# Nanobody substitutions at the interface with a Mesorhizobium OmpR/PhoB-type domain

The starting design was a 118-residue nanobody modelled against an OmpR/PhoB-type domain-containing protein from Mesorhizobium, where it lay across two helical segments and the loop between them. All structures and binding outcomes described here were computed, and none was measured.

Target sequence: MTCPCCNQPVTAPMLADLIGDRSIGGLDAAVLSAVWRGKGMAVATERLFDAMYADDPDGGPSPTRMYKYLRRSVTRLEGLLDGTGWAVVAAGRRHSGYRLTMHRQEIDLAHNG

Starting nanobody sequence: EVQLVESGGGLVQPGGSLRLSCAASGFTFQDYYMSWVRQAPGKGLEWIGRIMLSGKASYNPSLKSLVTISRDNSKNTLYLQMNSLRAEDTATYYCARWSFAILSFDYWGQGTTVTVSS

Structure prediction before any mutation:
């Protein structure tokens, strides 16, 4: 078991397929990849920012803009991951990070029923 | 208790170089962004730069060519390398811990003074 919320394996080949199939790029891909490596555990905001700006020679924007762009990426990922069963959700104390989760079919049925 | 202690300041000639250190204790150093800030005599605070968990740094554009920030997480130490120093670099240099929870620096060191003079 690799994901505590869904018992699905969380592997690098699955991530690559997901990114390619949904044309996920830029900061959105960096955020998704970071939470994917967290395997369902909360990934602190600081670690997400490090991942988002790993290739930026200037180390990223101001902290206020870092938060803005993270929230924007999470919002875009909600749409980009629609129908896949995967989601990036707020996690940790006082929502100090994000984690990967997989929506089980029973959750969808509860919303429809 | 969180403590930040700067060292390495002193007198240096124009064109010289200096490395400042900041010894951190009382918190998990590797989990925090850290910054260097300076204050020239009679002036306000000037942000020099910050360093991420990975060791990637961002700099004040006006200082970028003159400074390098690094960290050694195994020694709980933050560094500031300064090169080609000028009289206007005379200041007290502070290390500070960044808190994303409050979007502010929550702990500061006492500072170390650098004087650039012939």
């Amino acid at each position: 078991m690799t994901c505590p919320c869904c018992n699905q394996p969380v592997t690098a080949p699955m991530l690559a397929d997901l990114i390619g199939d949904r044309s996920i790029g830029g900061l959105d891909a960096a955020v998704l990849s970071a939470v994917w490596r967290g395997k369902g555990m909360a990934v602190a905001t600081e670690r997400l920012f490090d991942a988002m700006y790993a290739d930026d020679p200037d180390g990223g924007p101001s902290p206020t803009r870092m938060y803005k762009y993270l929230r924007r990426s999470v919002t875009r990922l909600e749409g980009l991951l629609d129908g896949t069963g995967w989601a990036v959700v707020a996690a940790g104390r006082r929502h100090s990070g994000y984690r990967l989760t997989m929506h089980r079919q029973e959750i969808d049925l509860a919303h429809n029923g | 208790e969180v403590q930040l202690v700067e060292s390495g300041g002193g007198l240096v000639q124009p064109g010289g170089s200096l490395r400042l250190s900041c010894a951190a204790s009382g918190f998990t150093f590797q989990d925090y962004y850290m910054s260097w800030v300076r204050q020239a005599p009679g002036k306000g605070l000037e942000w020099i730069g910050r360093i991420m968990l990975s060791g990637k740094a961002s700099y004040n554009p006006s200082l970028k060519s003159l400074v390098t920030i690094s960290r050694d997480n195994s020694k709980n130490t933050l560094y500031l390398q300064m090169n080609s120093l000028r009289a206007e670099d005379t200041a007290t240099y502070y290390c500070a811990r960044w808190s994303f929870a409050i979007l502010s620096f929550d702990y500061w060191g006492q500072g170390t003074t650098v004087t650039v003079s012939s």

Residues are numbered sequentially along each chain, without an antibody numbering scheme. Binder Y33 in CDR1 and M52, L53 and S54 in CDR2 gathered around target D50 on the first helical segment. Binder R50, K56 and S58, also in CDR2, hydrogen-bonded to the backbone of the target loop spanning A54 to P61, while framework K64 formed a salt bridge with target D58. In CDR3, W98, F100 and L103 covered the second helical segment around target P63 and Y67.

## 1. L53H

Judged against the starting design, L53H was predicted to diminish binding greatly. The CDR2 leucine had rested against target E46, R47 and D50, with its backbone hydrogen-bonded to D50. The variant could not be placed reliably, perhaps because a rigid, polar ring fitted the aliphatic parts of these side chains poorly.

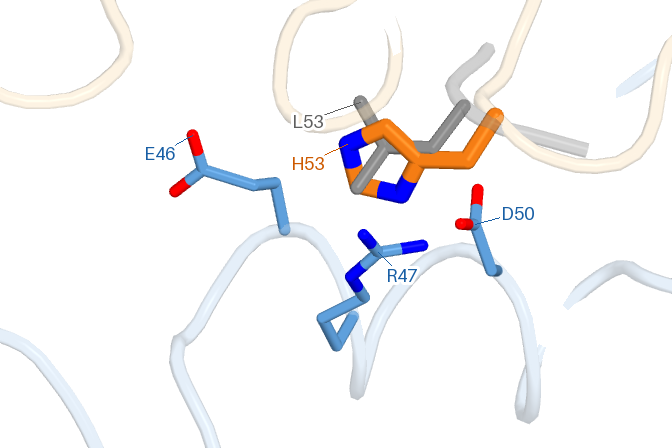
Binder L53H beside target E46, R47 and D50, with the old side chain in gray, the new one in orange and target residues in blue. The close-ups each come from a single predicted structure, whose polar contacts are dashed; a bond that most other predictions lack is treated as absent in the text.

## 2. Y33H

Upon Y33H, the complex was predicted to form much less readily. The CDR1 tyrosine had contacted target E46 and M66 and hydrogen-bonded to D50 and the E46 backbone. No dependable arrangement emerged with histidine, which may have been too short to span these partners.

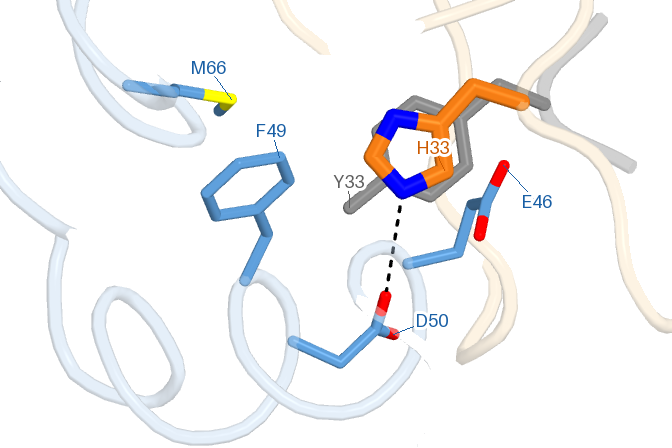
Binder Y33H with target E46, F49, D50 and M66.

## 3. M52T

With M52T, the binder was expected to bind about equally well, and the substitution was not retained. Methionine in CDR2 had touched target D50, Y53 and G59, whereas threonine reached only G59. Binder Y33 lost its hydrogen bonds, and binder R50 exchanged a backbone partner, target P61, for D58. A smaller residue thus appeared tolerable here.

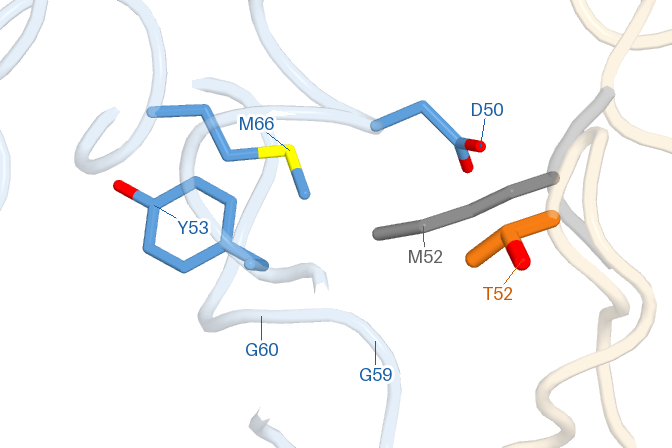
Binder M52T among target D50, Y53, G59, G60 and M66.

## 4. S58K

Relative to the starting design, S58K improved predicted binding, and this variant became the parent sequence. The CDR2 serine had hydrogen-bonded to the backbone of target D58 and G59; lysine bonded to that of D58 and G60 and lay along G59. Its longer reach may have outweighed the loss of binder Y33's contacts with target E46 and binder R50's bond to target G60.

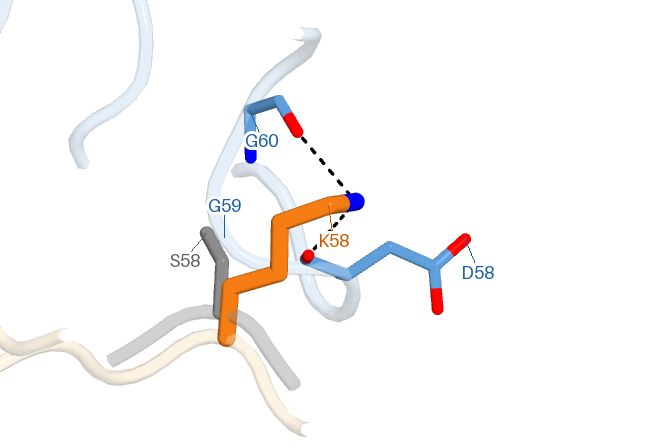
Binder S58K beside target D58, G59 and G60.

## 5. Y33W

After Y33W, the modelled complex formed less readily than with the parent sequence. Tryptophan kept the contact with target M66 and added F49, but gave up the hydrogen bond to D50. Binder M52 also gained target F49, while binder F100 lost M66. The added nonpolar surface apparently did not compensate for the tyrosine hydroxyl.

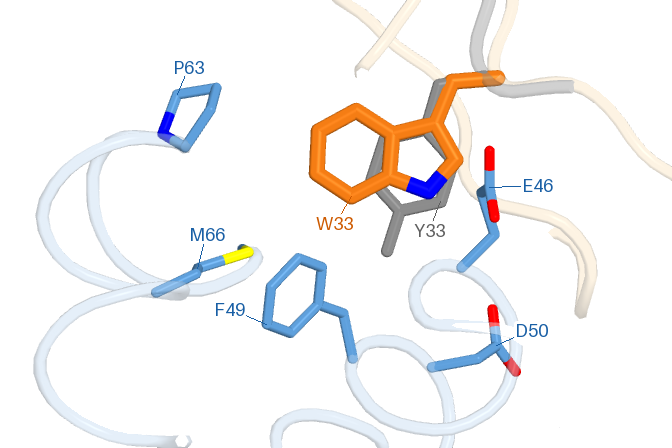
Binder Y33W with target E46, F49, D50, P63 and M66.

## 6. R50V

With R50V, the binder was predicted to bind far worse. The CDR2 arginine had hydrogen-bonded to the backbone of target G59 and P61. Valine has neither the length nor the side-chain donors to do so, which probably explains why the variant found no well-defined position on the target.

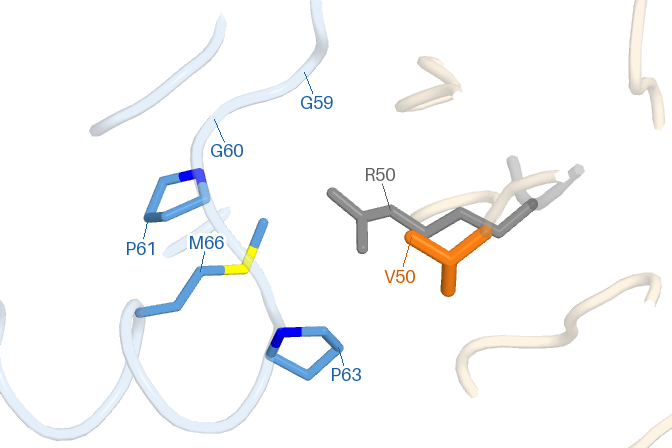
Binder R50V near target G59, G60, P61, P63 and M66.

## 7. A57Y

Compared with the parent sequence, A57Y sharply reduced computed binding. The CDR2 alanine had only grazed target G59, yet the variant gave no trustworthy model of the complex. Direct contacts did not explain the loss, although a large ring might have disturbed the shape of CDR2.

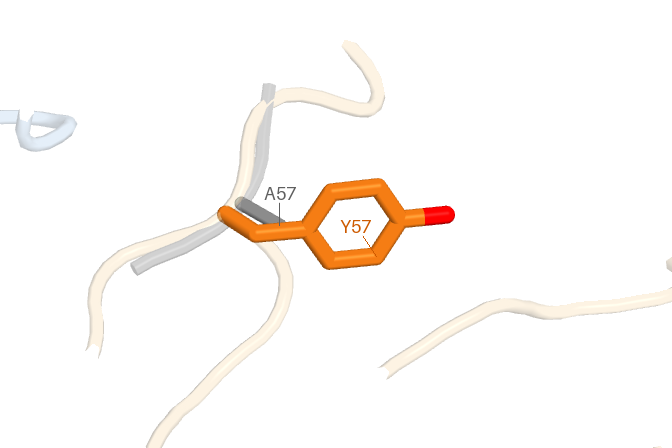
Binder A57Y, with no target residue close enough to be drawn.

## 8. M52F

Upon M52F, the complex was expected to form far less readily. Methionine lay against target D50 in the parent sequence, and the phenylalanine variant could not be positioned with confidence. Since the smaller threonine had been tolerated, the site probably lacked room for a rigid aromatic ring.

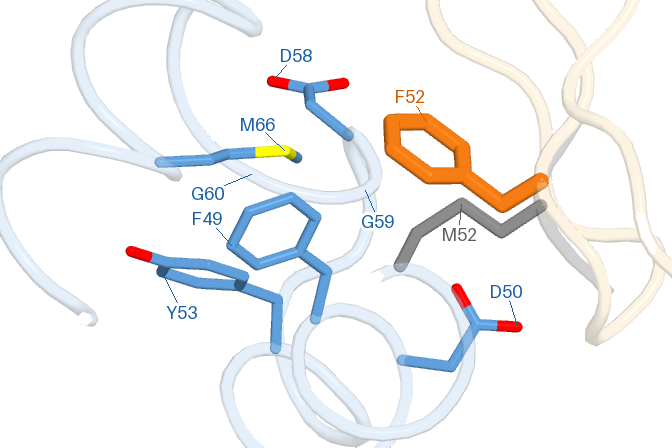
Binder M52F among target F49, D50, Y53, D58, G59, G60 and M66.

## 9. A57L

With A57L, the binder was modelled as binding far worse. As with tyrosine, no reliable complex emerged, and alanine's marginal contact with target G59 offered little explanation. Similar results from an aliphatic and an aromatic replacement pointed to bulk as the likely problem.

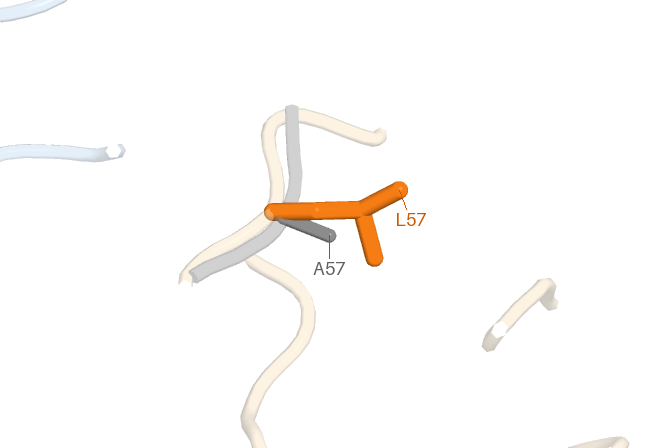
Binder A57L, with no target residue within drawing range.

## 10. K56G

Judged against the parent sequence, K56G diminished predicted binding. The CDR2 lysine had run alongside target D56 and G59 and hydrogen-bonded to the D56 backbone, whereas glycine made no persistent contact. The cost probably reflected this lost hold on the target loop, and possibly added flexibility in CDR2.

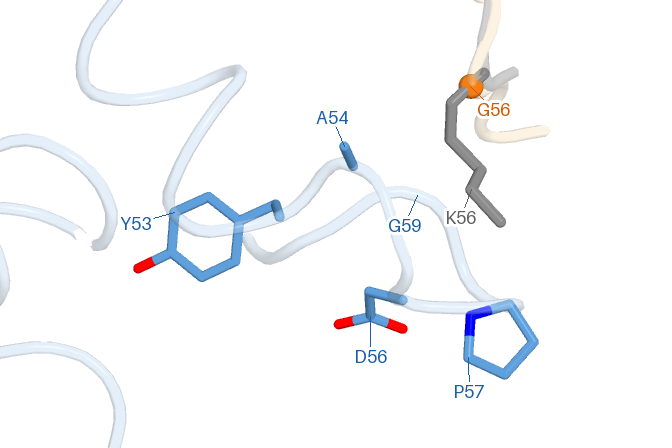
Binder K56G with target Y53, A54, D56, P57 and G59.

## 11. W98F

Upon W98F, the complex was predicted to form more readily, and the parent sequence became S58K+W98F. Both aromatic residues at this CDR3 position sat against target P63, so the contacts did not account for the gain. Aromatic faces pair well with proline, and the smaller ring may simply have fitted more comfortably.

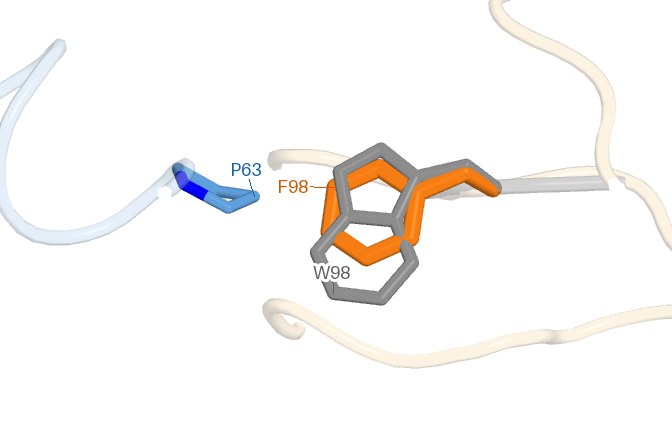
Binder W98F beside target P63.

## 12. Y33N

With Y33N, the binder was expected to bind much worse. Tyrosine had linked a hydrogen bond to target D50 with nonpolar contact at M66, and the asparagine variant had no credible placement. Together with histidine and tryptophan, this suggested that the position needed both the ring and the hydroxyl at its tip.

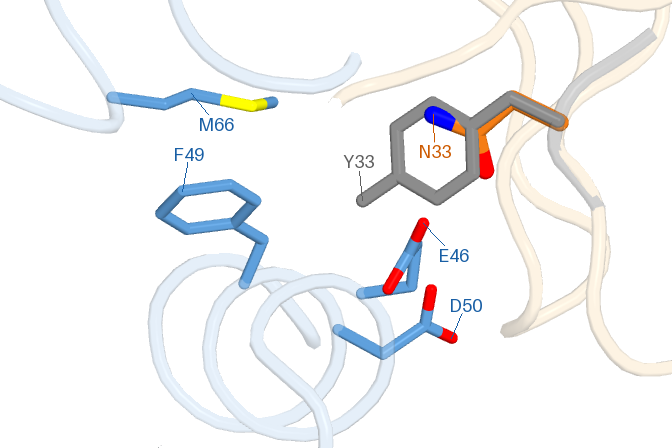
Binder Y33N, laid onto the earlier design's pose, with target E46, F49, D50 and M66.

## 13. K58N

Relative to the parent sequence, K58N greatly weakened predicted binding. Lysine had contacted target G59 and bonded to the G60 backbone; asparagine instead touched target D58 and bonded to its backbone. In CDR3, F100 lost its backbone hydrogen bond to target Y67, and L103 lost contact with the same residue. The shorter side chain may have shifted how the whole binder sat.

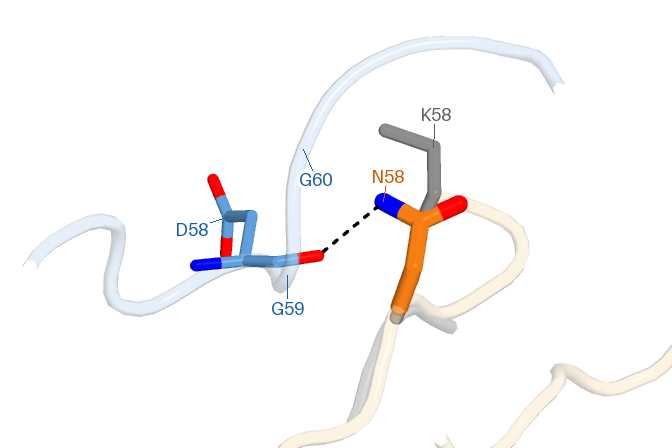
Binder K58N beside target D58, G59 and G60.

## 14. S54A

After S54A, the modelled complex formed more readily, and the substitution was carried into the parent sequence. This CDR2 position lost its side-chain hydrogen bond to target D50 but kept the one from its backbone. The contacts alone did not explain the gain; the serine hydroxyl may have cost more to remove from water than its bond returned.

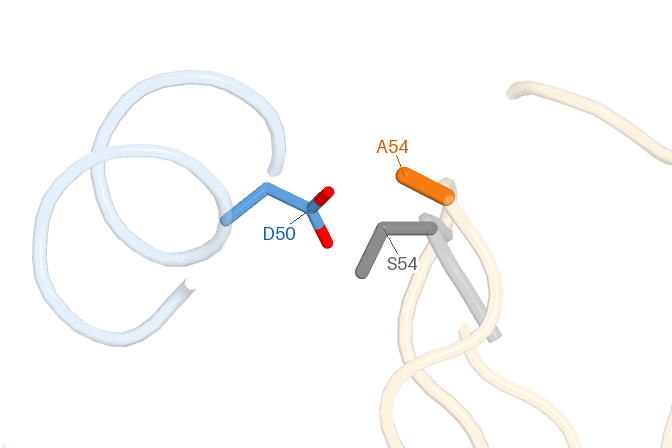
Binder S54A beside target D50.

## 15. L53F

With L53F, the binder was predicted to bind far worse. Phenylalanine preserved leucine's contacts with target E46, R47 and D50. Binder Q30 gained a backbone hydrogen bond to target R47, and binder K56 reached target A54. However, binder F100 lost its bond to target Y67, and binder L103 left both P63 and Y67. As with histidine, a ring seemed to fit poorly, here possibly tilting CDR3 away.

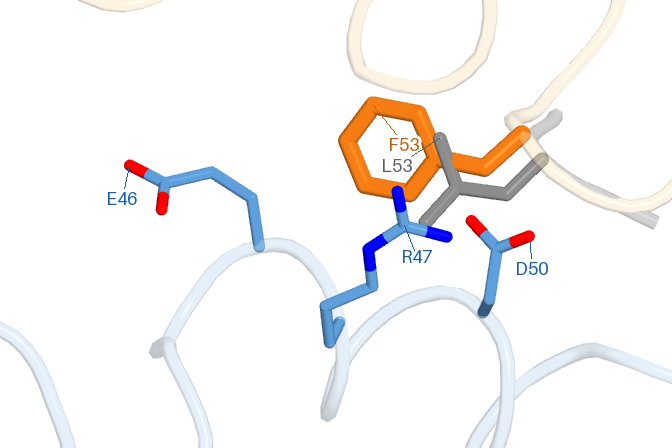
Binder L53F with target E46, R47 and D50.

## 16. F100D

Compared with the parent sequence, F100D severely reduced computed binding. The CDR3 phenylalanine had nestled among target E46, F49, P63, M66 and Y67, with its backbone bonded to Y67. The variant yielded no convincing complex, probably because aspartate removed the ring and brought a negative charge to a largely nonpolar patch beside target E46.

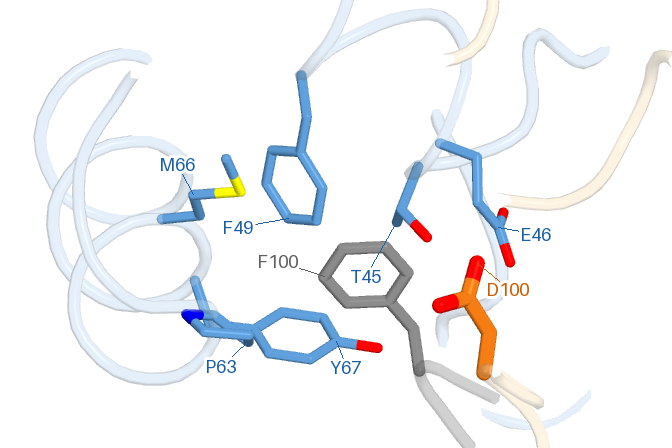
Binder F100D, laid onto the earlier design's pose, with target T45, E46, F49, P63, M66 and Y67.

## 17. F98I

Upon F98I, the complex was expected to form less readily. Phenylalanine had leaned on target P63, whereas isoleucine maintained no stable contact. Because tryptophan had also reached this proline, an aromatic ring seemed to matter more than hydrophobicity alone.

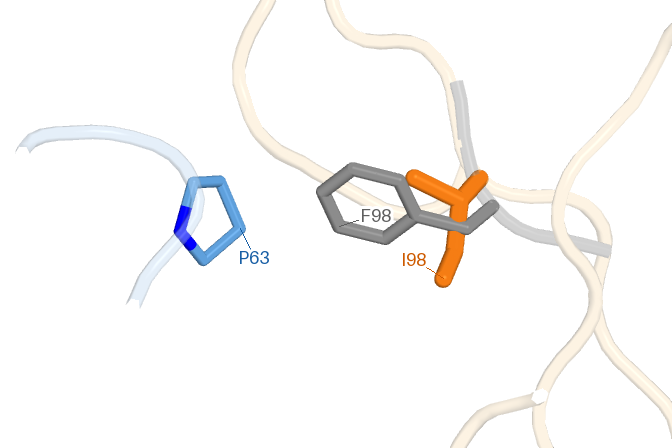
Binder F98I beside target P63.

## 18. M52R

With M52R, the binder was predicted to bind much worse, and the parent sequence was kept. Methionine had fitted against target D50 and Y53. Although arginine could in principle pair with that aspartate, the variant could not be placed reliably. As with phenylalanine, crowding was a plausible cause.

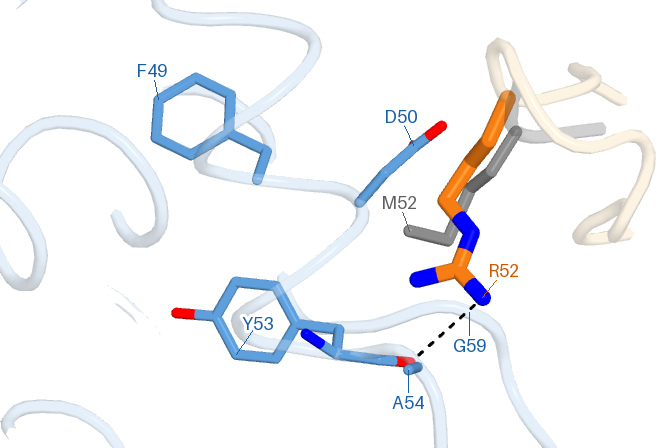
Binder M52R among target F49, D50, Y53, A54 and G59.

## The resulting design and the target's preferences

The highest-ranked design was S54A+S58K+W98F. Its predicted binding was far better than that of the starting design, although its interface was modelled with only moderate confidence.

Final nanobody sequence: EVQLVESGGGLVQPGGSLRLSCAASGFTFQDYYMSWVRQAPGKGLEWIGRIMLAGKAKYNPSLKSLVTISRDNSKNTLYLQMNSLRAEDTATYYCARFSFAILSFDYWGQGTTVTVSS

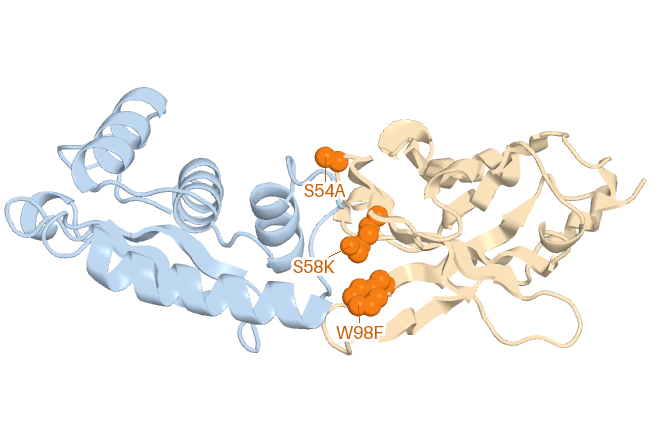
The whole final complex, with the target in pale blue, the binder in pale orange and the side chains that differ from the start as orange spheres.

On the target's helices, the predictions favored closely fitted, mostly nonpolar side chains. Binder F100 spanned both helical segments, F98 met target P63, and L103, which was not varied, covered target P63 and Y67. Around target D50, the preferred binder residues were tyrosine at 33, leucine at 53 and alanine at 54, with methionine or threonine acceptable at 52. Binder D31, also untested, formed a salt bridge with target R47 in the final model.

Along the target loop, the predictions favored long, basic hydrogen-bond donors: arginine at binder position 50 and lysine at 56 and 58, which chiefly engaged the exposed backbone. They argued against shortening these side chains, adding bulk at 52 or 57, placing a ring at 53, replacing the tyrosine at 33, or removing the aromatic rings at 98 and 100.